Scientist: The target is a bacterial esterase: MGMRREFHRMYSPAVGRDMDFLVFGHYGAPVIAFPSGGGHFYDFENNGMIAAVGHLIEAGKIKVYCPDGLDHESWLNDGLDVHWRGVRHNAYEDFILYDLVRWIRDDCHDHSLRVALTGCSLGAYHAANMALKYPHVFHYSLCMSGRYDLGAIVGGGSGSMEFYFNNPLAYMYNVHGTELDHIRYNTHVALVCGQGAWEGKCLNETHRLADILRDKGISHERDIWGHDVEHHWYWWRQQIAFHLGKTFG

The starting nanobody, numbered sequentially rather than by an antibody scheme, is: QVQLQESGGGLVQPGGSLRLSCSASGSISSLFLVGWYRQALGKQRELVANIARDGNTNYIDSVKGRFTISRDNAKNMVYLQMNSLKPEDTAVYFCNAARLQSPYSLRYKSYWGQGTQVTVSS

Computed backbone of the complex, before any changes:
């Protein structure tokens, strides 16, 4: 492929260190692609996800930005109390929201540009959570085989403010009025999940989040694939191609 | 710019009861989440209980069944009823609240009260 591919390194004041990311494409709607749980900036490409949407990228329909993850310093850090995992996660959100989105807007020459999100597994959690929290920036999220019950992700509940405000299965019940209207009118959440091997927890949590979005009147899609569709990059390559092709093609 | 003020702390014997109160400048109905934290001498501050705008409550395991958090929007108050108190409940108790910074996102700001001492000792 002759598509633009660039590696960049950017200091994140919130994270307190350099964060790496890859950029793919020359024109089109910007998409941030989160790595799967514990993954890195190169994992989306190495698992064939860029190739799966290469036709959209080369046609100038989308530009894909693959940032590094912080899961091992945050939600997946078993050596850290859940409150402090949430503090680290919020630092990661600040990197995405204020550093990476700003960089994307400069790269696309549009300082009011809104951005799409996508990811698989824990990456889908990040895509859903940030789209629901920040609908003024993130207008679309494609969430494949996601985990959305933060208590299950960290192995127990927490009452910390940082845990609550990152648990969409909890905070969405308390979203009403003007805040709810902004989510309703400014973002769309596509929830995709198979029913095969290793999808059980993701399937349950996908239904639970989709039910909340339905009850709150939030624009969403619930796309449940067959019992042969597993928690795996093979199926995620097909799902990303289908959904991004439908939305941006 | 939310000011929180706690009251109701004091000295009590094991098995006794106290009711903590938290008042806020402005309406508590606009606060997304209000809760109680405590800090024992030499320990980190820990959550005790919280209550969301929709009335949903959370408690840490060590206080379940003994403590009850509630809110009264008309009186602009949040309460922590503490029953069957134990020496390990001895701590400074802080009221904490989250307010959304704008209607456009769920970005929040957190506010703390000054704290009120609870001492459980025979």
């Amino acid at each position: 492929m002759g598509m633009r591919r660039e590696f960049h390194r950017m200091y994140s004041p919130a994270v307190g260190r350099d964060m790496d990311f890859l950029v793919f494409g020359h024109y089109g709607a910007p998409v941030i692609a989160f790595p799967s749980g514990g993954g890195h900036f190169y994992d989306f490409e190495n698992n064939g996800m860029i190739a799966a949407v290469g036709h959209l990228i080369e046609a100038g329909k989308i530009k894909v930005y693959c940032p590094d993850g912080l899961d091992h310093e945050s939600w997946l850090n078993d050596g850290l109390d859940v409150h402090w995992r949430g503090v680290r996660h919020n630092a990661y959100e600040d990197f995405i929201l204020y550093d990476l989105v700003r960089w994307i807007r400069d790269d696309c020459h549009d300082h009011s540009l809104r951005v799409a999100l996508t990811g698989c597994s824990l990456g889908a959690y990040h895509a859903a959570n940030m789209a629901l929290k920040y609908p003024h920036v993130f207008h679309y999220s494609l969430c494949m085989s996601g985990r959305y019950d933060l208590g299950a992700i960290v192995g127990g509940g927490s009452g910390s403010m940082e845990f609550y405000f990152n648990n969409p299965l909890a905070y969405m019940y308390n979203v009403h009025g003007t805040e709810l209207d902004h989510i309703r009118y400014n973002t769309h959440v596509a929830l995709v999940c198979g029913q095969g091997a290793w999808e059980g927890k993701c399937l349950n949590e996908t239904h639970r989040l989709a039910d909340i979005l339905r009850d709150k009147g939030i624009s969403h899609e619930r796309d449940i694939w067959g019992h042969d569709v597993e928690h795996h990059w093979y199926w995620w390559r097909q799902q990303i191609a289908f959904h991004l092709g439908k939305t941006f093609g | 710019q939310v000011q929180l003020q706690e009251s109701g702390g004091g000295l009590v014997q094991p098995g006794g009861s106290l009711r903590l109160s938290c008042s806020a400048s402005g309406s508590i109905s606009s606060l997304f989440l209000v809760g109680w934290y405590r800090q024992a001498l030499g320990k980190q501050r820990e959550l005790v209980a919280n209550i969301a705008r929709d009335g949903n409550t959370n408690y840490i395991d060590s206080v379940k069944g003994r403590f009850t958090i509630s809110r009264d929007n008309a009186k602009n108050m949040v309460y922590l009823q503490m029953n069957s108190l134990k020496p390990e409940d001895t701590a400074v108790y802080f009221c904490n609240a989250a307010r959304l910074q704008s209607p456009y996102s769920l970005r929040y700001k957190s506010y703390w009260g000054q704290g009120t001492q609870v001492t459980v000792s025979s």

Colleague: All structures and binding changes here are computed predictions, not observations.

Scientist: Should a mutant with Ile28Val, Phe32Leu and Ala98Gly bind worse than the starting nanobody?

Colleague: No, it is predicted to bind about equally, so the start remains the incumbent. In CDR1, position 28 makes no steady contact either way. Leu32 keeps target Phe165 but loses Tyr164, Asn174 and Val175. In CDR3, Gly98 only grazes target Met161 and Phe165, where alanine's methyl packs.

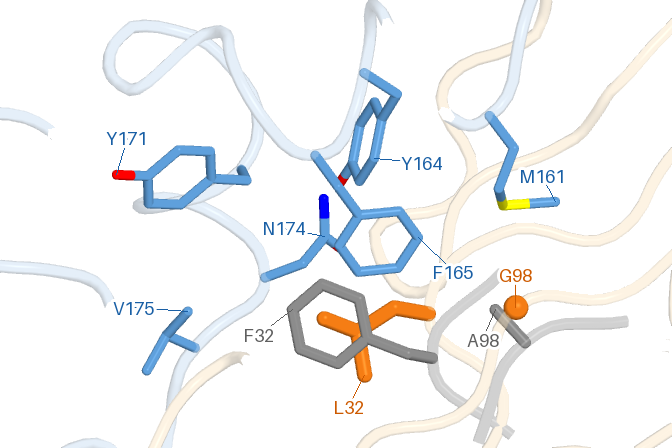
Phe32Leu and Ala98Gly near target Met161, Phe165 and Asn174, with old side chains gray, new ones orange and target residues blue. Dashes in these pictures mark polar contacts in a single prediction; a bond that most other predictions lack is treated as absent in the text.

Scientist: Would Arg53Leu, Ala98Gly and Ser110Ala make it bind any differently?

Colleague: Yes, more strongly in the prediction, making this the incumbent. In CDR2, Leu53 still rests against target Asn174 but gives up arginine's hydrogen bonds there and its salt bridge to Glu179. Positions 98 and 110 lose contact, while binder Ala52 gains target Tyr164. The contacts don't readily explain the gain.

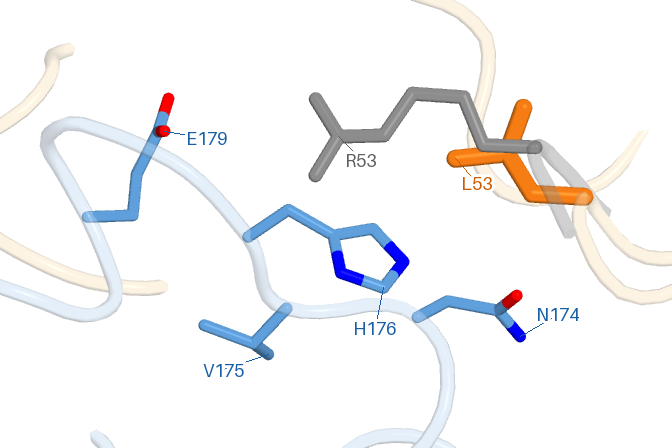
Arg53Leu beside target Asn174 and Glu179.

Scientist: Could Ala52Phe, Ser102Lys and Pro103His cost the binder some grip?

Colleague: Yes, the predicted grip loosens greatly, and no reliable pose emerges. The incumbent's Ala52 and Pro103 sit against target Tyr164 and Thr178, while its Ser102 grazes Glu179. Larger side chains may crowd these spots.

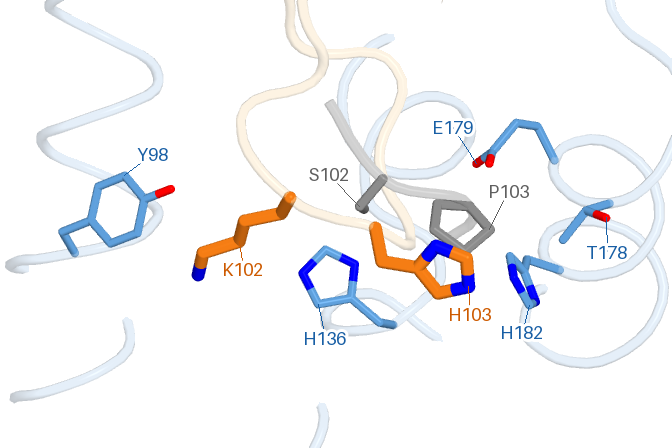
Pro103His and Ser102Lys near target Thr178 and Glu179.

Scientist: How does the mutant with Leu33Val, Asn58Asp and Leu100Phe fare?

Colleague: It is predicted to fare worse. Val33 adds target Ser160, Asp58 hydrogen-bonds to the target's Ser158 to Ser160 stretch, and Phe100 trades target Glu179 for Val175. However, binder Leu47 and Asn50 lose their hold on target Gly159, which may outweigh the additions.

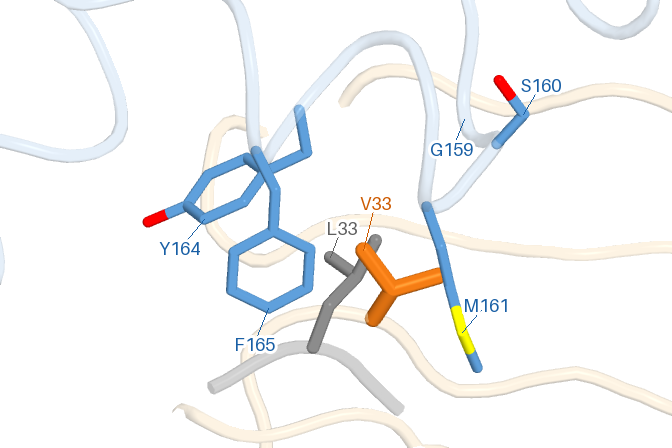
Leu33Val beside target Ser160, Met161 and Tyr164.

Scientist: Should Leu100Trp with Leu106Gln bind worse than the incumbent?

Colleague: Yes, worse as modelled, with a shifted pose. Trp100 adds target Lys133 and Tyr171, but Gln106 loses leucine's backbone hydrogen bond to Lys133 and its packing against Lys133, Tyr171 and Val175. Polar glutamine may suit that greasy patch poorly, or tryptophan may displace it.

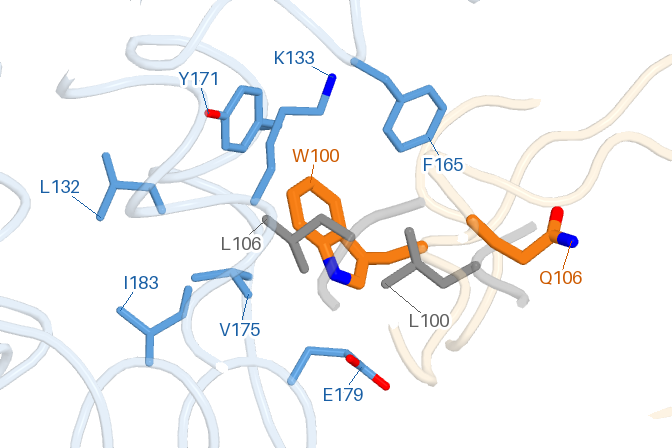
Leu100Trp and Leu106Gln among target Lys133, Tyr171 and Glu179.

Scientist: Would Leu106Val, Arg107Thr and Tyr108Gly alter binding?

Colleague: Yes, it is predicted to be far weaker, with no dependable pose. Besides shortening Leu106, these changes remove Arg107's salt bridge to target Asp94 and Tyr108's ring against target Met161 and Phe165, probably stripping CDR3 of its anchors.

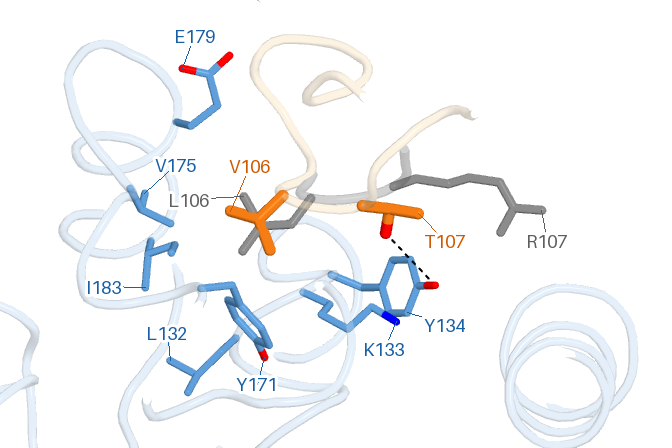
Leu106Val and Arg107Thr near target Lys133, Tyr134 and Tyr171.

Scientist: Could Leu53Thr, Leu106Ile and Arg107Trp loosen the grip?

Colleague: Yes, sharply in the prediction, which cannot place the binder with confidence. Tryptophan cannot replace arginine's charge pairing with target Asp94, and the two beta-branched residues may fit poorly where the leucines pack. Any of them could contribute.

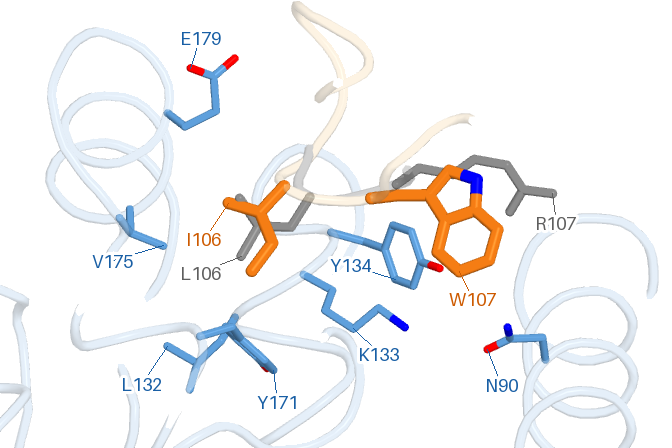
Leu106Ile and Arg107Trp near target Asn90, Lys133 and Tyr171.

Scientist: How do Leu33Lys, Asn50His and Leu53Pro fare together?

Colleague: Far worse as computed, with no trustworthy pose. Lysine brings charge where leucine meets target Met161 and Tyr164, histidine may break Asn50's hydrogen bond to the target's Gly159 backbone, and proline may distort CDR2.

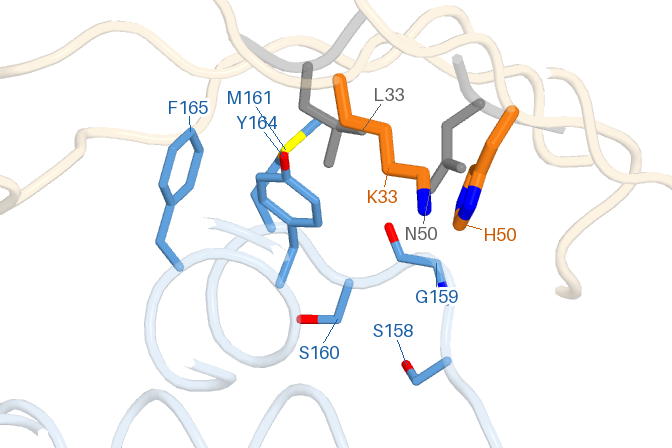
Leu33Lys and Asn50His near target Gly159, Met161 and Tyr164.

Scientist: Should we expect Leu106Ile with Tyr108Arg to bind worse?

Colleague: Yes, the prediction is far worse. Ile106 retains leucine's contacts. Arg108 keeps target Phe165 and pairs with Glu162 but leaves Met161, while binder Arg107 moves from target Tyr98 to Tyr134. Losing the aromatic ring seems the likelier cause, though neither change is tested alone.

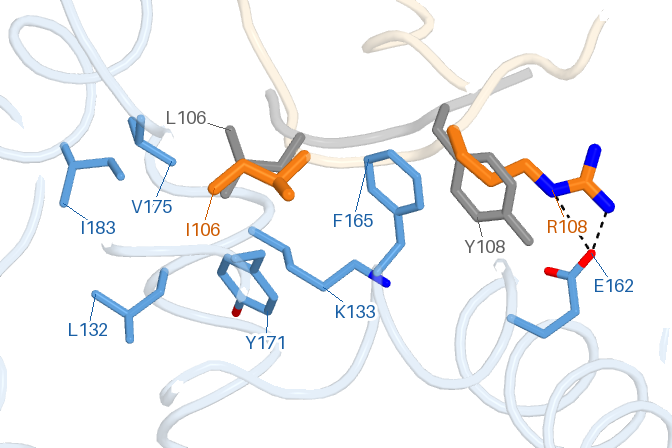
Leu106Ile and Tyr108Arg near target Lys133, Glu162 and Phe165.

Scientist: Would Pro103Ala, Tyr104Arg and Tyr108Asn make any difference?

Colleague: Yes, predicted binding is much weaker. Ala103 loses target Thr178, Arg104 lies against target His136 and His182 but loses the backbone hydrogen bond to the latter, and Asn108 loses target Met161. Again, a polar residue may substitute poorly for Tyr108's broad ring.

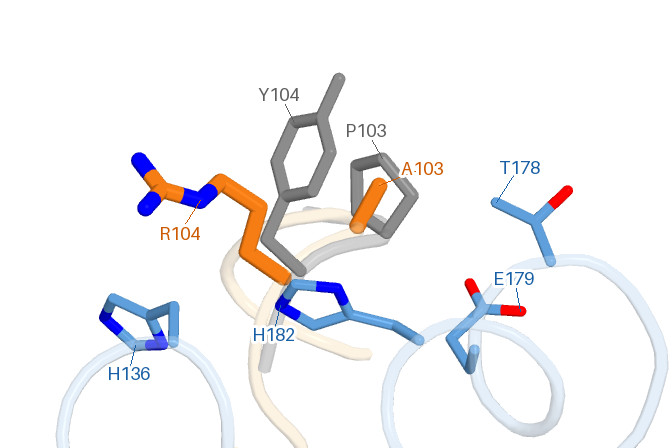
Tyr104Arg and Pro103Ala near target His136, Thr178 and His182.

Scientist: Could Ser30Arg with Phe32Leu cost some grip?

Colleague: No, the modelled grip tightens, and this becomes the incumbent. Arg30 forms a salt bridge with target Glu179, where serine has no steady partner. Leu32 keeps target Phe165 and Asn174 but drops Val175, and binder Leu106 gains target Ile183. The new charge pair plausibly helps, but is not isolated.

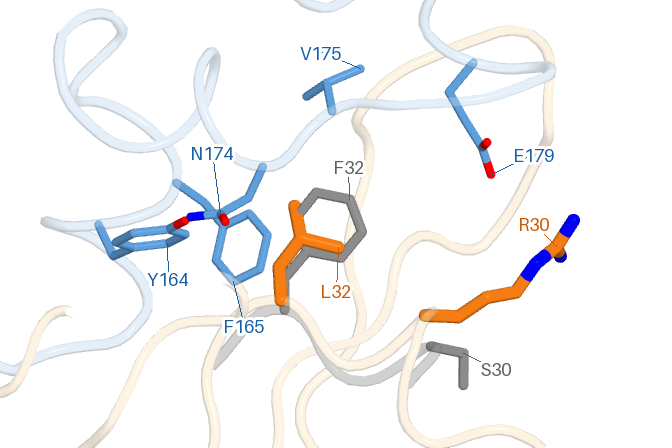
Phe32Leu and Ser30Arg near target Phe165, Asn174 and Glu179.

Scientist: How does the mutant with Leu53Arg, Gln101Ile and Ala110Ser compare?

Colleague: It fares worse in the prediction. Arg53 regains a hydrogen bond to target Asn174 and touches His176, but its Glu179 salt bridge does not return, perhaps because binder Arg30 now holds that partner. Position 101 stays out of contact, and Ser110 merely brushes target Met161.

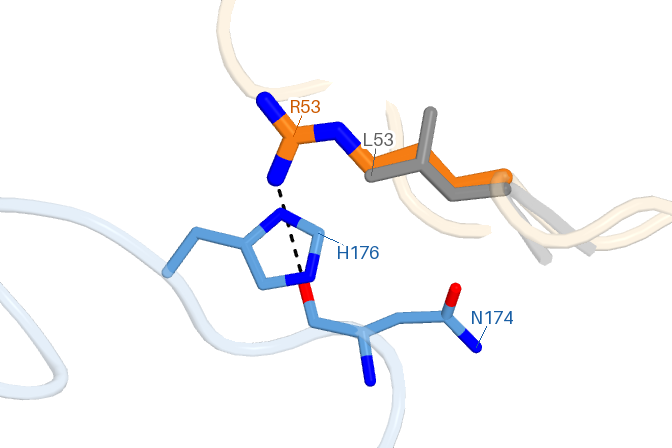
Leu53Arg beside target Asn174 and His176.

Scientist: Should Ala52Phe, Leu53Ile and Tyr104Asn bind worse than the incumbent?

Colleague: Yes, far worse as modelled. Phe52 still meets target Tyr164, but binder positions 32, 53 and 54 all lose target Asn174, perhaps pushed away by the larger ring. Asn104 also lacks the backbone hydrogen bonds to target His136 and His182.

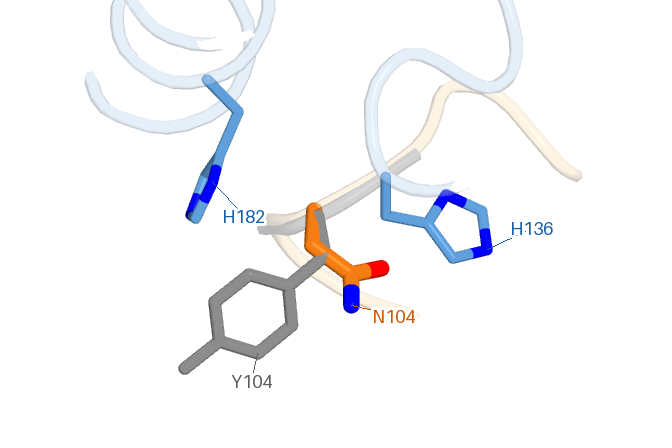
Tyr104Asn beside target His136 and His182.

Scientist: Would Leu53Phe, Asp54Leu and Ser105Lys change the binding?

Colleague: Yes, it is expected to weaken greatly. Phe53 moves from target Asn174 to His176, Leu54 adds target Tyr173, and Lys105 hydrogen-bonds to target Tyr98. Meanwhile binder Leu32, Tyr104 and Leu106 lose interactions with Asn174, His182 and Val175 respectively, suggesting a disturbed fit.

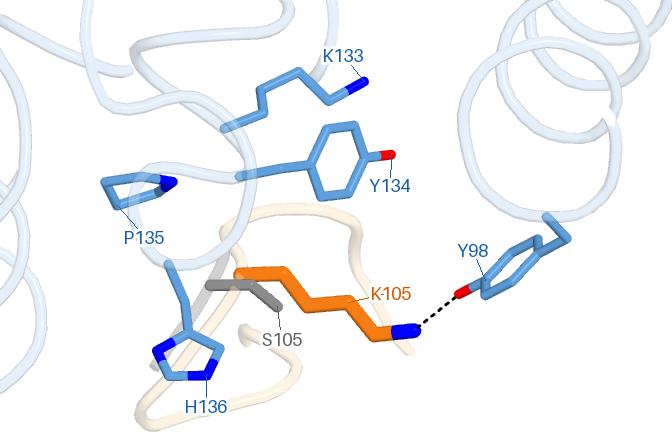
Ser105Lys near target Tyr98 and Tyr134.

Scientist: Could Asp54Leu with Asn96Ile weaken the hold?

Colleague: Yes, the predicted hold loosens. Leu54 keeps the backbone hydrogen bond to target Asn174 and adds Tyr173, while Ile96 settles against target Met161, which asparagine only grazes. These contacts don't explain the loss.

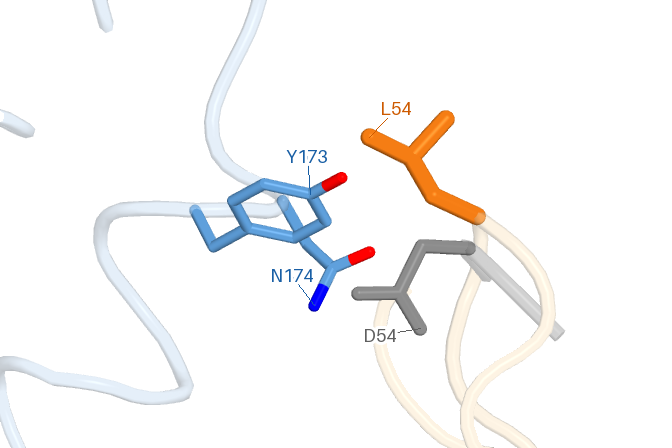
Asp54Leu beside target Tyr173 and Asn174.

Scientist: How do Arg99Ala, Gln101Ile and Pro103Glu fare?

Colleague: Better in the prediction, so this mutant becomes the incumbent. Positions 99 and 101 have no steady contact before or after, and Glu103 meets target Thr178 as proline does. Binder Tyr104 gains packing against target His136, while binder Leu100 loses Phe165. Altered CDR3 shape or charge might be responsible.

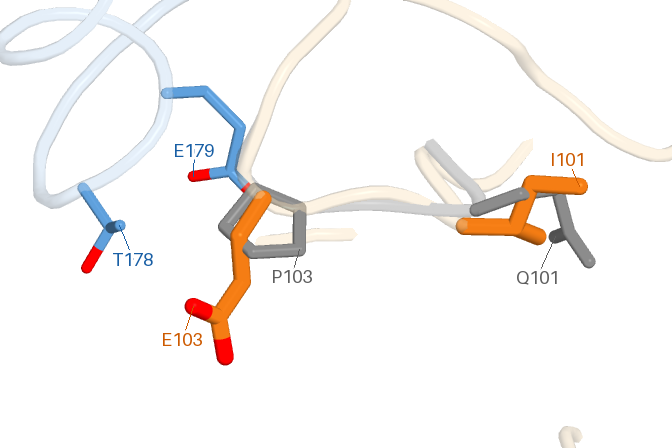
Pro103Glu and Gln101Ile near target Thr178 and Glu179.

Scientist: Should Arg30Ser, Asn58Tyr and Glu103Pro bind worse?

Colleague: No, predicted binding is about the same, and the incumbent stays. Ser30 gives up the salt bridge to target Glu179, but Tyr58 adds target Ser158, Pro103's backbone hydrogen-bonds to target His182, and binder Leu100 regains Phe165. Either these compensate or the bridge matters little.

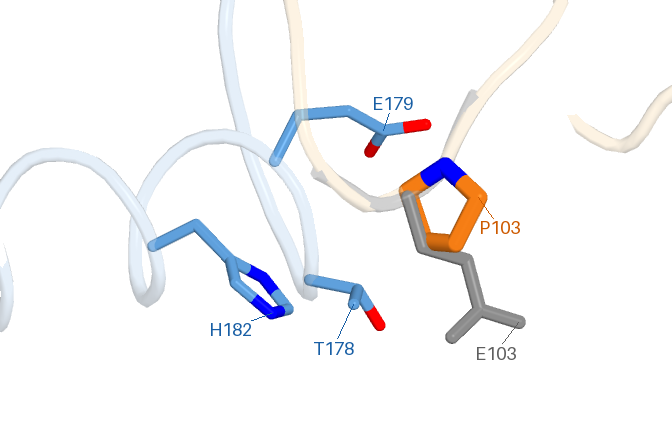
Glu103Pro near target Thr178, Glu179 and His182.

Scientist: Which design is best overall?

Colleague: The one carrying Ser30Arg, Phe32Leu, Arg53Leu, Ala98Gly, Arg99Ala, Gln101Ile, Pro103Glu and Ser110Ala, predicted to bind far better than the start: QVQLQESGGGLVQPGGSLRLSCSASGSISRLLLVGWYRQALGKQRELVANIALDGNTNYIDSVKGRFTISRDNAKNMVYLQMNSLKPEDTAVYFCNAGALISEYSLRYKAYWGQGTQVTVSS

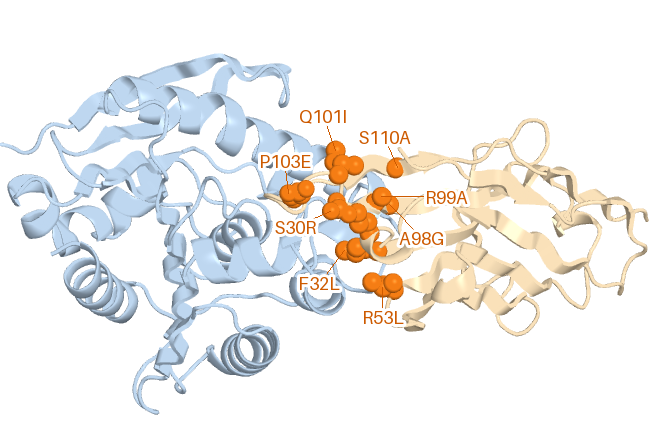
The final complex, with the target pale blue, the binder pale orange and side chains that differ from the start as orange spheres.

Scientist: What does this target want from a binder?

Colleague: The changes come in groups, so individual preferences are inferences. In the binder's CDR3, the predictions favor leucine at 106 against target Lys133, Tyr171 and Val175, arginine at 107 paired with target Asp94, and an aromatic ring at 108 over target Met161 and Phe165. Binder Tyr104 adds packing and a backbone hydrogen bond at target His136.

In CDR1 and CDR2, they favor leucine at 33 and a small residue at 52 against target Tyr164, Asn50 bonded to target Gly159, and Leu32, Leu53 and Asp54 around target Asn174. Binder Arg30 may help but appears replaceable.

They disfavor mutants with bulk at 52, leucine at 54, aromatics at 100 or replacements at 106 through 108, and generally those that gain new contacts at the expense of established ones.